# Fitting an antibody Fv to ArdA

The target is the antirestriction protein ArdA from Weeksellaceae, possibly a single domain: MLYIDCFGISDLNEVIDRINECYVGEYSDDETFVQSLLEETGDIPQNMPSYICIDWESTARNVMYDYSTSNNHYFRSF

The starting antibody Fv is: VH: QVQLQESGPGLVKPSETLSLTCTVSGGFINSIYLYWTWIRQSPGKGLEWIGHIFHDGETYYNPSLKSRLTISIDTSKTQFSLKLSSVTAADTAIYYCVRVVKGSSRDIWGQGTMVTVSS VL: DIQMTQSPSSLSASVGDRVTITCQASQDIGLFLNWYQQKPGKAPKLLIYDASRLQTGVPSRFSGSGSGTDFTFTISSLQPEDIATYFCQHVGYSSIAFGGGTKVEIK

Here is the predicted structure of the unmutated complex.
């Protein structure tokens, strides 16, 4: 869903400011995005023992509740 | 676990510069997802956004403070800081450093530090 | 810059009452509005993010609704531990704005 469609259009400068508020970046898939996000926010313990395996498919599904994607570009979602 | 802690003098004389540091532990300061933010709270104005800085040094300031304000980031020390010049009694407040995350329930607030501007 | 107008500034209610607080943004902010609870001597605690999404660990009696410019925060059944100041926040790329706060007291 384009940002303009969600908020309507009042003027072009407002649209540009809204895109800057929402856009996160470009990633190859949801798991790559989510892993980058959680590592950089510190939500994954840095000293996790190697015998603990994260289920990235399920983790990404849960985190993507807060985000949306189109053509490998990631945005805040509602 | 990521934690933020404010530090600096609790008493500043009028017309001098208020200087605070926020130390970030347990996480990365160099992140494209994060706003490194200063917020203050006073009885007269409630909560007021001071400004924020991104990992690359880009800053946004509250227009009412912009002429007196510098926010900076030191990624090697995992710190960001606040300098507010020419302070008056109106600058007396509790100062919080805050990590704000895009699209996130993961905002993290420091404990807050009281700064009093008094002769 | 975006201004947030929050009302009421204070209220007093009985245990079990429904409490409603509103915020109005000076321009359309979509769903980009958060609700915080602050108890005396403590840093603010996030309750509701993106207008209506409940933060993990927050009791279900707290809820939020709205979009665009008009937002509502509700406590469905006020409890003694809910004595606090509540405020809304908008986070934008170039600015952050807060409502003036609502002090909630028990009669």
């Amino acid at each position: 869903m384009l940002y303009i469609d969600c908020f309507g259009i009042s003027d072009l400068n407002e649209v540009i400011d809204r895109i800057n508020e929402c856009y996160v970046g470009e990633y190859s898939d949801d798991e790559t995005f989510v892993q980058s996000l959680l590592e950089e926010t510190g939500d994954i313990p840095q000293n996790m023992p190697s015998y603990i395996c994260i289920d990235w498919e399920s983790t990404a599904r849960n985190v993507m509740y807060d985000y949306s994607t189109s053509n490998n570009h990631y945005f805040r979602s509602f | 676990q990521v934690q933020l802690q404010e530090s600096g003098p609790g008493l500043v004389k009028p017309s001098e510069t208020l200087s605070l540091t926020c130390t970030v532990s347990g996480g990365f300061i160099n992140s494209i997802y994060l706003y490194w933010t200063w917020i203050r709270q006073s009885p007269g104005k409630g909560l007021e956004w001071i400004g924020h800085i991104f990992h690359d040094g880009e800053t946004y300031y509250n227009p009412s403070l912009k002429s007196r304000l510098t926010i900076s980031i030191d990624t090697s020390k995992t710190q960001f800081s606040l300098k507010l010049s020419s302070v008056t009694a109106a600058d007396t407040a509790i100062y919080y450093c805050v990590r704000v995350v895009k699209g996130s329930s993961r905002d993290i607030w420091g404990q807050g530090t009281m700064v009093t501007v008094s002769s | 810059d975006i201004q947030m107008t929050q009302s009421p500034s204070s209220l007093s209610a009985s245990v079990g009452d429904r409490v409603t607080i509103t915020c109005q943004a000076s321009q359309d902010i979509g769903l980009f509005l958060n609700w915080y609870q602050q108890k005396p001597g403590k840093a603010p605690k996030l309750l509701i993010y993106d207008a209506s999404r409940l933060q993990t660990g927050v009791p279900s009696r707290f809820s939020g609704s709205g979009s665009g410019t008009d937002f509502t925060f509700t406590i469905s059944s006020l409890q003694p531990e809910d004595i606090a100041t509540y405020f809304c926040q908008h986070v934008g790329y170039s600015s952050i704005a807060f409502g003036g706060g609502t002090k909630v007291e028990i009669k």

Binder residues carry H: (heavy chain) or L: (light chain), and unprefixed residues belong to ArdA. Numbering runs sequentially along each chain, following no antibody scheme.

The site is largely acidic. The heavy-chain loops cover Val24, Tyr27 and the stretch from Ser36 to Asp43, while the light chain meets Arg18, Glu21, Asp66, Arg76 and Phe78. Every structure and binding effect described here is computed, not measured.

## Round 1

Is H:Ile32Arg + H:Tyr33His + L:Leu31Arg a gain, a loss or neutral for binding?

Result: A predicted gain, and the new baseline. In CDR-H1, histidine keeps tyrosine's hydrogen bonds to Tyr27 and Ser36 and also nestles against Phe33. H:Arg32 only grazes ArdA, as isoleucine does, and L:Arg31 inherits leucine's contact with Phe78. CDR-H3 gains contacts with Thr41 and Arg76, while L:Tyr49 leaves Asp66. No single mutation can take the credit.

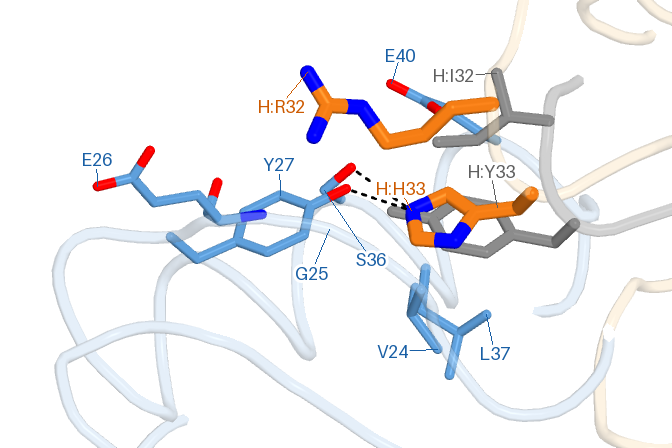
H:Tyr33His + H:Ile32Arg near Tyr27, Ser36 and Glu40, with old side chains gray, new ones orange and target residues blue. Throughout, dashed lines are the polar contacts of just the one model drawn; only those that persist from model to model count as bonds in the text.

## Round 2

Is H:Val101Ser + H:Lys102Thr + L:Arg53His + L:Val91Arg an upgrade?

Result: No, a large predicted downgrade, so the baseline stays. In the baseline, H:Val101 rests on Thr41, H:Lys102 hydrogen-bonds to the Asn20 and Tyr23 backbones, and L:Arg53 pairs with Asp66. Shorter or more polar replacements may forfeit these contacts, but the variant cannot be placed reliably.

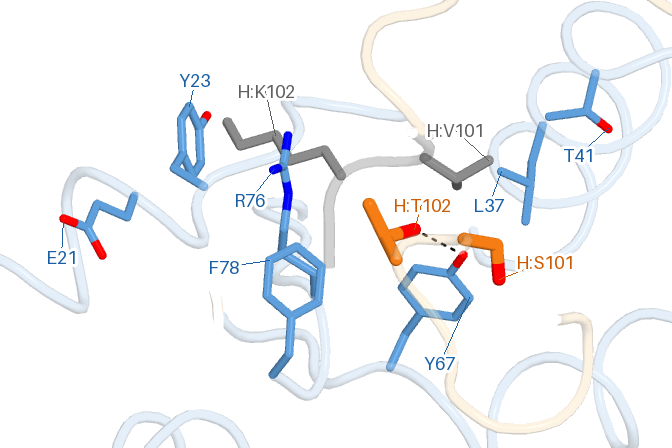
H:Lys102Thr + H:Val101Ser near Glu21, Tyr23 and Thr41.

## Round 3

If you try H:His33Arg, what do you anticipate for binding?

Result: A predicted decline, and it is dropped. Arginine keeps the bonds to Tyr27 and Ser36 and adds a salt bridge to Glu40, but the ring's packing disappears, as does that of nearby H:Phe28. A snug fit apparently matters more here than charge pairing.

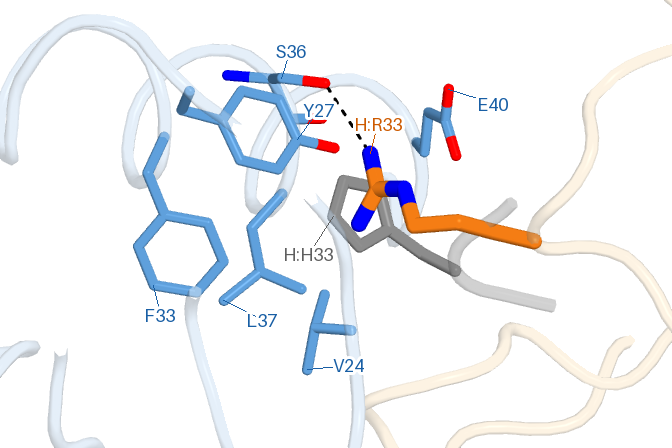
H:His33Arg among Tyr27, Phe33, Leu37 and Glu40.

## Round 4

Is H:Leu34Arg + H:Gly103Pro + L:Gly30Val + L:Ser94Tyr deleterious to binding?

Result: Yes, severely so in the prediction, and it is discarded. No dependable complex emerges. The baseline's H:Gly103 backbone bonds to Glu21 and Arg76, and L:Ser94 bonds to Asp17. Proline, which lacks an amide hydrogen, and bulky tyrosine could disrupt those links.

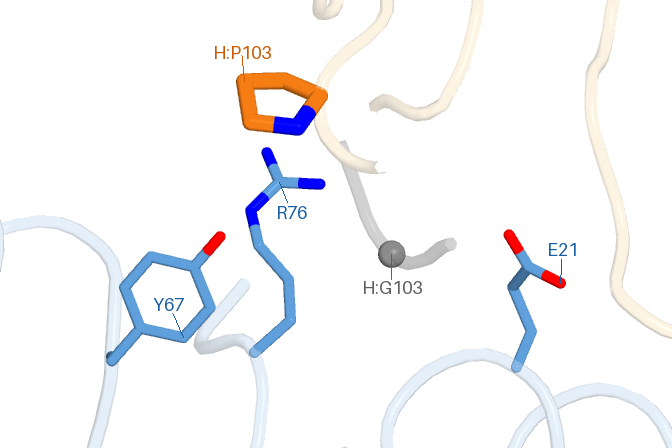
H:Gly103Pro laid onto the earlier pose, near Glu21, Tyr67 and Arg76.

## Round 5

How would you label H:Tyr35His + L:Gly30Gln + L:Ser94Lys: gain, loss or neutral?

Result: A computed loss, leaving the baseline unchanged. H:His35 gives up tyrosine's hydrogen bond to Glu21, and L:Lys94 trades serine's hydrogen bonds to Asp17 for a salt bridge. L:Gln30 settles against Phe78, seemingly without making up the difference.

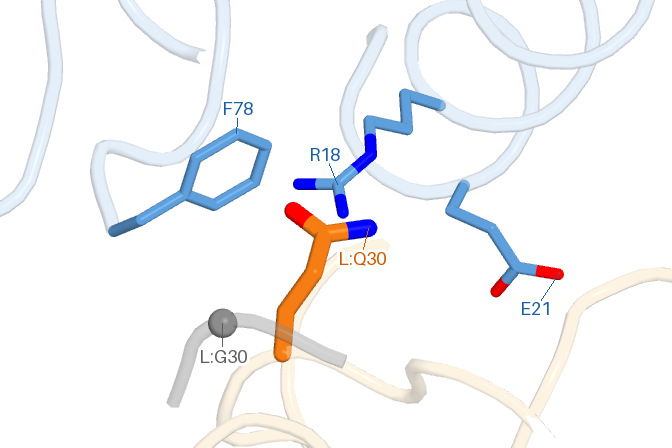
L:Gly30Gln near Arg18, Glu21 and Phe78.

## Round 6

Is H:Gly27Trp + H:Tyr35Trp + L:Ser94Asp an upgrade?

Result: No, a steep predicted downgrade that is not kept. With no trustworthy pose, the cause is uncertain. Aspartate may repel Asp17, serine's former partner, and the tryptophans may crowd the interface near Gln46 and Glu21.

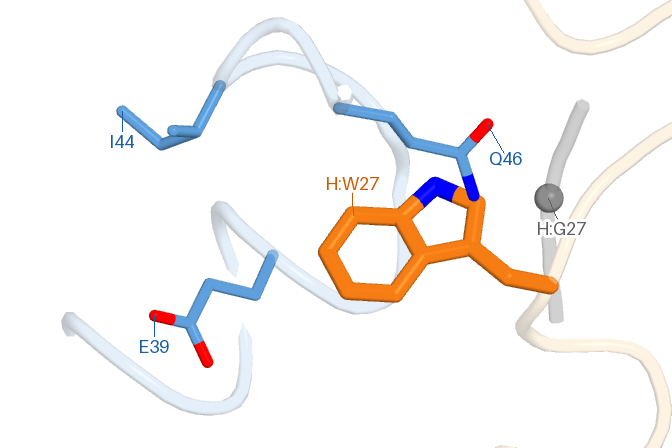
H:Gly27Trp laid onto the earlier pose, near Glu39, Ile44 and Gln46.

## Round 7

What would you expect from H:Arg99Asn?

Result: A decline in modelled binding, so arginine stays. At the base of CDR-H3, it lies against Thr41 and hydrogen-bonds to its backbone. Asparagine, probably too short, makes no lasting contact, although H:Leu34 now leans on Thr41.

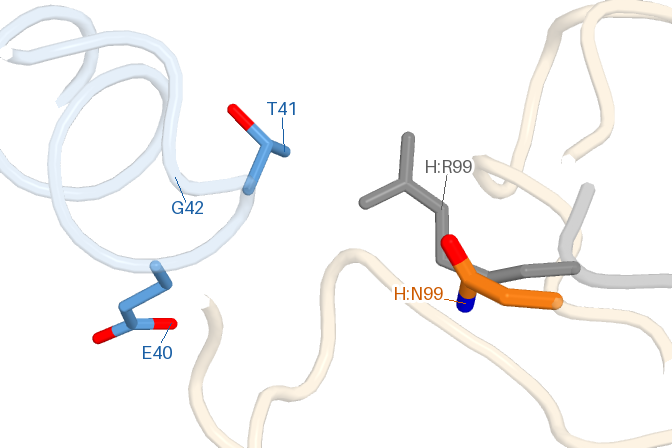
H:Arg99Asn near Glu40, Thr41 and Gly42.

## Round 8

Is H:Phe54Tyr deleterious?

Result: No, it is predicted to be advantageous and joins the baseline. This CDR-H2 position goes from no steady contact to brushing Glu21, while contacts from H:Gly103 to Arg76 and L:Arg31 to Phe78 lapse. These changes do not explain the gain.

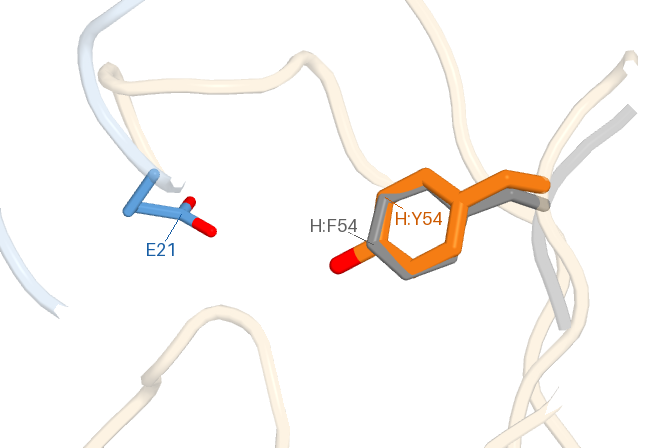
H:Phe54Tyr near Glu21.

## Round 9

Is L:Asp50Gly a gain, a loss or neutral?

Result: A predicted loss, and the baseline holds. The CDR-L2 aspartate forms a salt bridge with Arg76, whereas glycine merely skims Phe78. H:Gly103 regains its backbone bond to Arg76, apparently a poor substitute for an acidic partner.

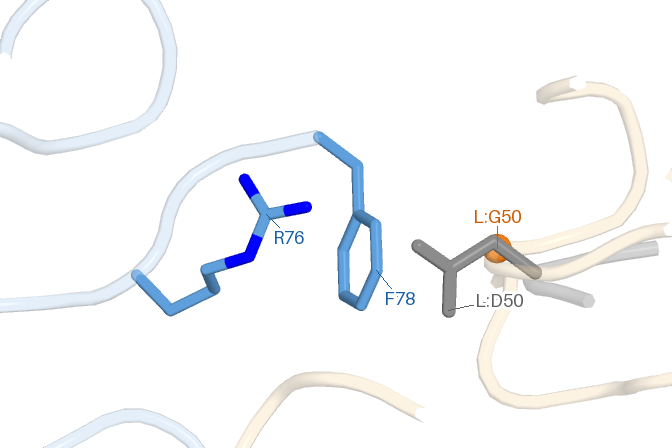
L:Asp50Gly near Arg76 and Phe78.

## Round 10

Is H:Val101Tyr an upgrade?

Result: No, a large computed downgrade, so valine stays. Tyrosine lies against Leu37 instead of Thr41, the binder shifts, and its backbone bonds to Glu21 and Asp17 suffer. The ring is probably too big for valine's place.

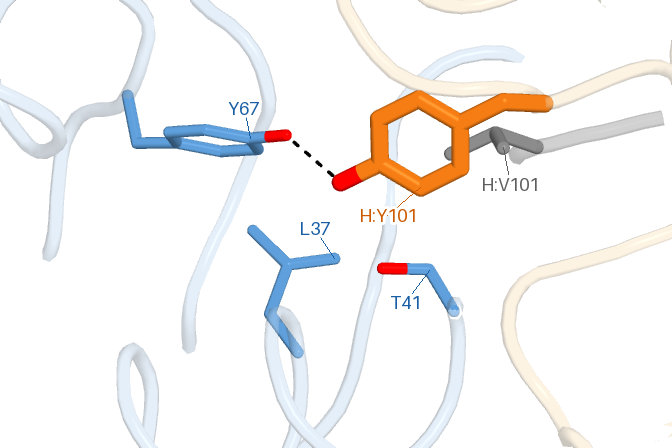
H:Val101Tyr near Leu37, Thr41 and Tyr67.

## Round 11

If you try H:His33Tyr + H:Gly103Gln + L:Gln27His, what happens to binding?

Result: A sharp predicted decline, and the set is dropped. H:Tyr33 still bonds to Tyr27 and Ser36 but loses Phe33, and L:His27 remains peripheral. H:Gln103 inserts a side chain among Glu21, Cys22 and Arg76, where glycine uses only backbone. The pose moves and packing elsewhere is lost, possibly because of that bulk.

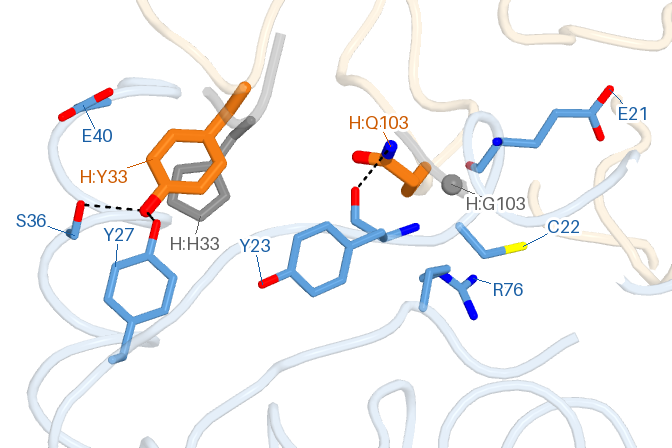
H:His33Tyr + H:Gly103Gln near Glu21, Tyr27, Ser36 and Arg76.

## Round 12

Is H:Gly27Arg + H:Tyr35Asn + H:Gly103Pro + L:Asp28Glu deleterious?

Result: Yes, predicted binding falls greatly, and the baseline stands. H:Asn35 and H:Pro103 both lose their predecessors' hold on Glu21. In the altered pose, H:Arg27 reaches the Glu39 and Ile44 backbones and L:Glu28 meets Phe78, but H:His33 no longer bonds to Tyr27.

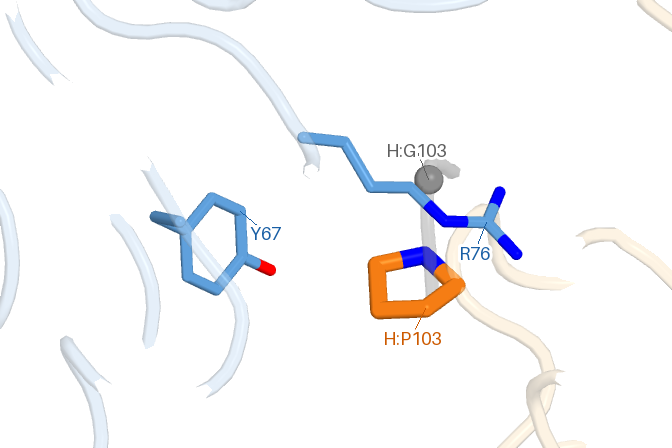
H:Gly103Pro near Tyr67 and Arg76, with the old binder laid onto the new pose.

## Round 13

Does H:Gly26Leu + H:Phe28Val + L:Tyr93Asn count as gain, loss or neutral?

Result: A large predicted loss, not carried forward. L:Tyr93 spreads across Asp17, Asn20 and Glu21, whereas asparagine only brushes Glu21. H:Val28 meets Thr41 instead of Glu40, H:Leu26 finds no partner, and the binder moves. Losing the aromatic surfaces plausibly unseats it.

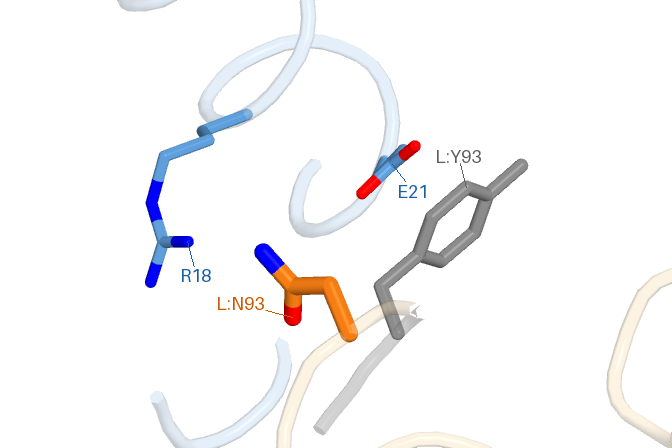
L:Tyr93Asn near Arg18 and Glu21, with the old binder laid onto the new pose.

## Round 14

Is H:Tyr35Lys + H:Ser104Glu + H:Ser105Gly + L:Asp50Gly an upgrade?

Result: Yes, a predicted upgrade that becomes the baseline. H:Lys35 replaces packing against Glu21 with a salt bridge. Where serine hardly reaches Arg76, H:Glu104 forms a salt bridge with it and hydrogen-bonds to Tyr67. H:Gly105 stays off the target. Arg76 thus has a new acidic partner, which may be why L:Asp50Gly, costly alone, is tolerated here.

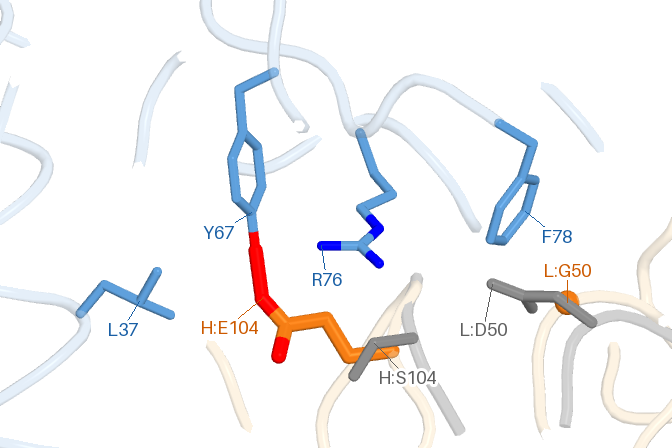
H:Ser104Glu + L:Asp50Gly near Tyr67, Arg76 and Phe78.

## Round 15

What do you anticipate from H:Lys35Tyr + H:Tyr60His + L:Ile96Trp?

Result: Essentially no predicted change, so the baseline remains. The Glu21 salt bridge goes, while H:His33 gains contact with Val24 and the Leu37 backbone. The other mutated positions lie off the interface. This suggests the lysine's bridge is dispensable, though compensation is possible.

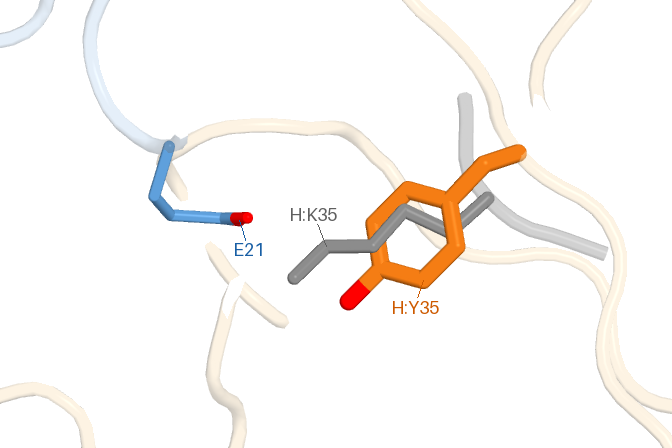
H:Lys35Tyr near Glu21.

## Round 16

Is H:Glu58Arg deleterious?

Result: No, it is computed to be advantageous and enters the baseline. Neither side chain at this CDR-H2 position steadily touches ArdA, so contacts offer no explanation. Reversing the charge may improve long-range attraction to the acidic target.

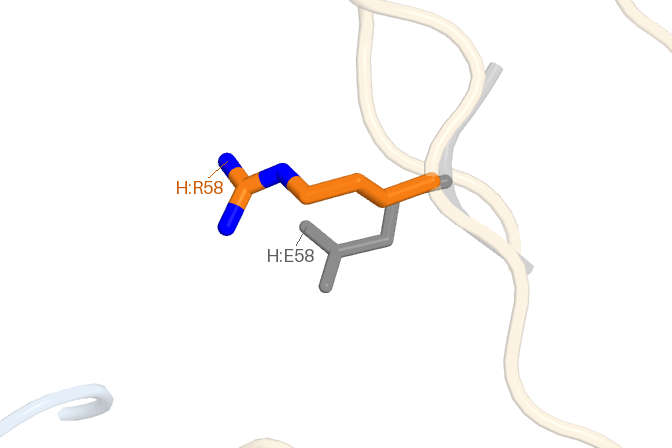
H:Glu58Arg, with no target residue close enough to draw.

## Round 17

Is L:Phe32Glu a gain, a loss or neutral?

Result: A large predicted loss, so phenylalanine stays. Its CDR-L1 ring sits among Arg18, Glu21, Cys22 and Phe78, and the variant finds no convincing pose. Glutamate likely sacrifices that packing and repels Glu21.

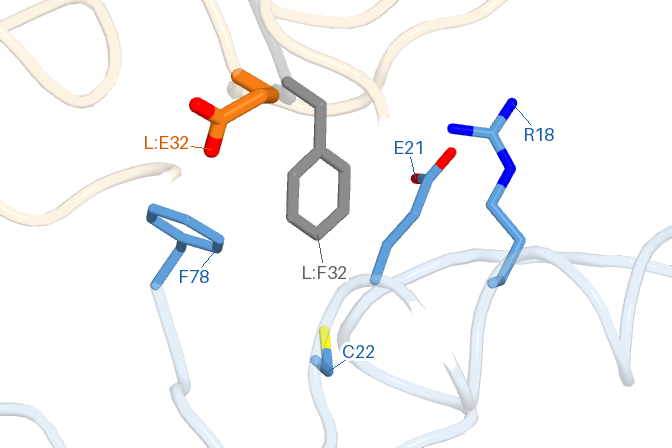
L:Phe32Glu near Arg18, Glu21, Cys22 and Phe78.

## The final design

The best design, from round 16, is: VH: QVQLQESGPGLVKPSETLSLTCTVSGGFINSRHLKWTWIRQSPGKGLEWIGHIYHDGRTYYNPSLKSRLTISIDTSKTQFSLKLSSVTAADTAIYYCVRVVKGEGRDIWGQGTMVTVSS VL: DIQMTQSPSSLSASVGDRVTITCQASQDIGRFLNWYQQKPGKAPKLLIYGASRLQTGVPSRFSGSGSGTDFTFTISSLQPEDIATYFCQHVGYSSIAFGGGTKVEIK

It carries H:Ile32Arg + H:Tyr33His + H:Tyr35Lys + H:Phe54Tyr + H:Glu58Arg + H:Ser104Glu + H:Ser105Gly + L:Leu31Arg + L:Asp50Gly. Its interface is confidently modelled, and its predicted binding is far better than the starting design's.

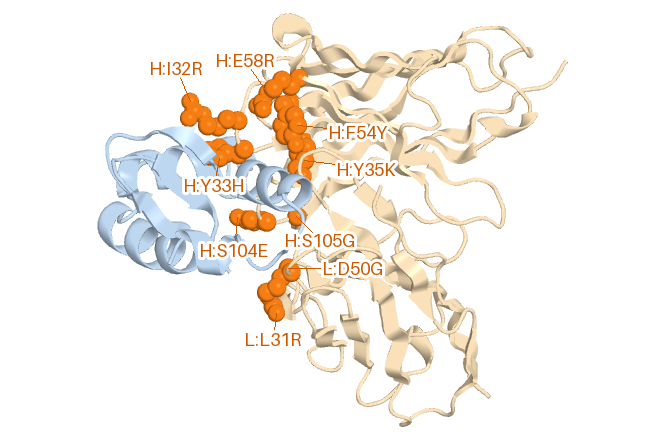
The final complex, with ArdA pale blue, the binder pale orange and mutated side chains as orange spheres.

## What does ArdA want from a binder?

The predictions favor well-fitted rings: H:His33 among Tyr27, Phe33 and Ser36, H:Phe28 against Glu39 and Glu40, and L:Phe32 and L:Tyr93 around Glu21. In CDR-H3 they favor long, basic H:Arg99 and H:Lys102 reaching target backbone, alongside compact H:Val101 and H:Gly103. Small, polar L:Ser94 suits Asp17. Several of these preferences rest on combined mutations and remain tentative.

Arg76 appears to need an acidic partner, supplied by L:Asp50 or H:Glu104. Basic H:Arg106 and L:Arg53 pair with Asp43 and Asp66, while H:Tyr54 and H:Arg58 improve predicted binding with little or no contact.

The predictions argue against bulk in place of H:Val101 or H:Gly103, shortening H:Arg99, and trading a closely packed ring for a charge, even one that makes a salt bridge.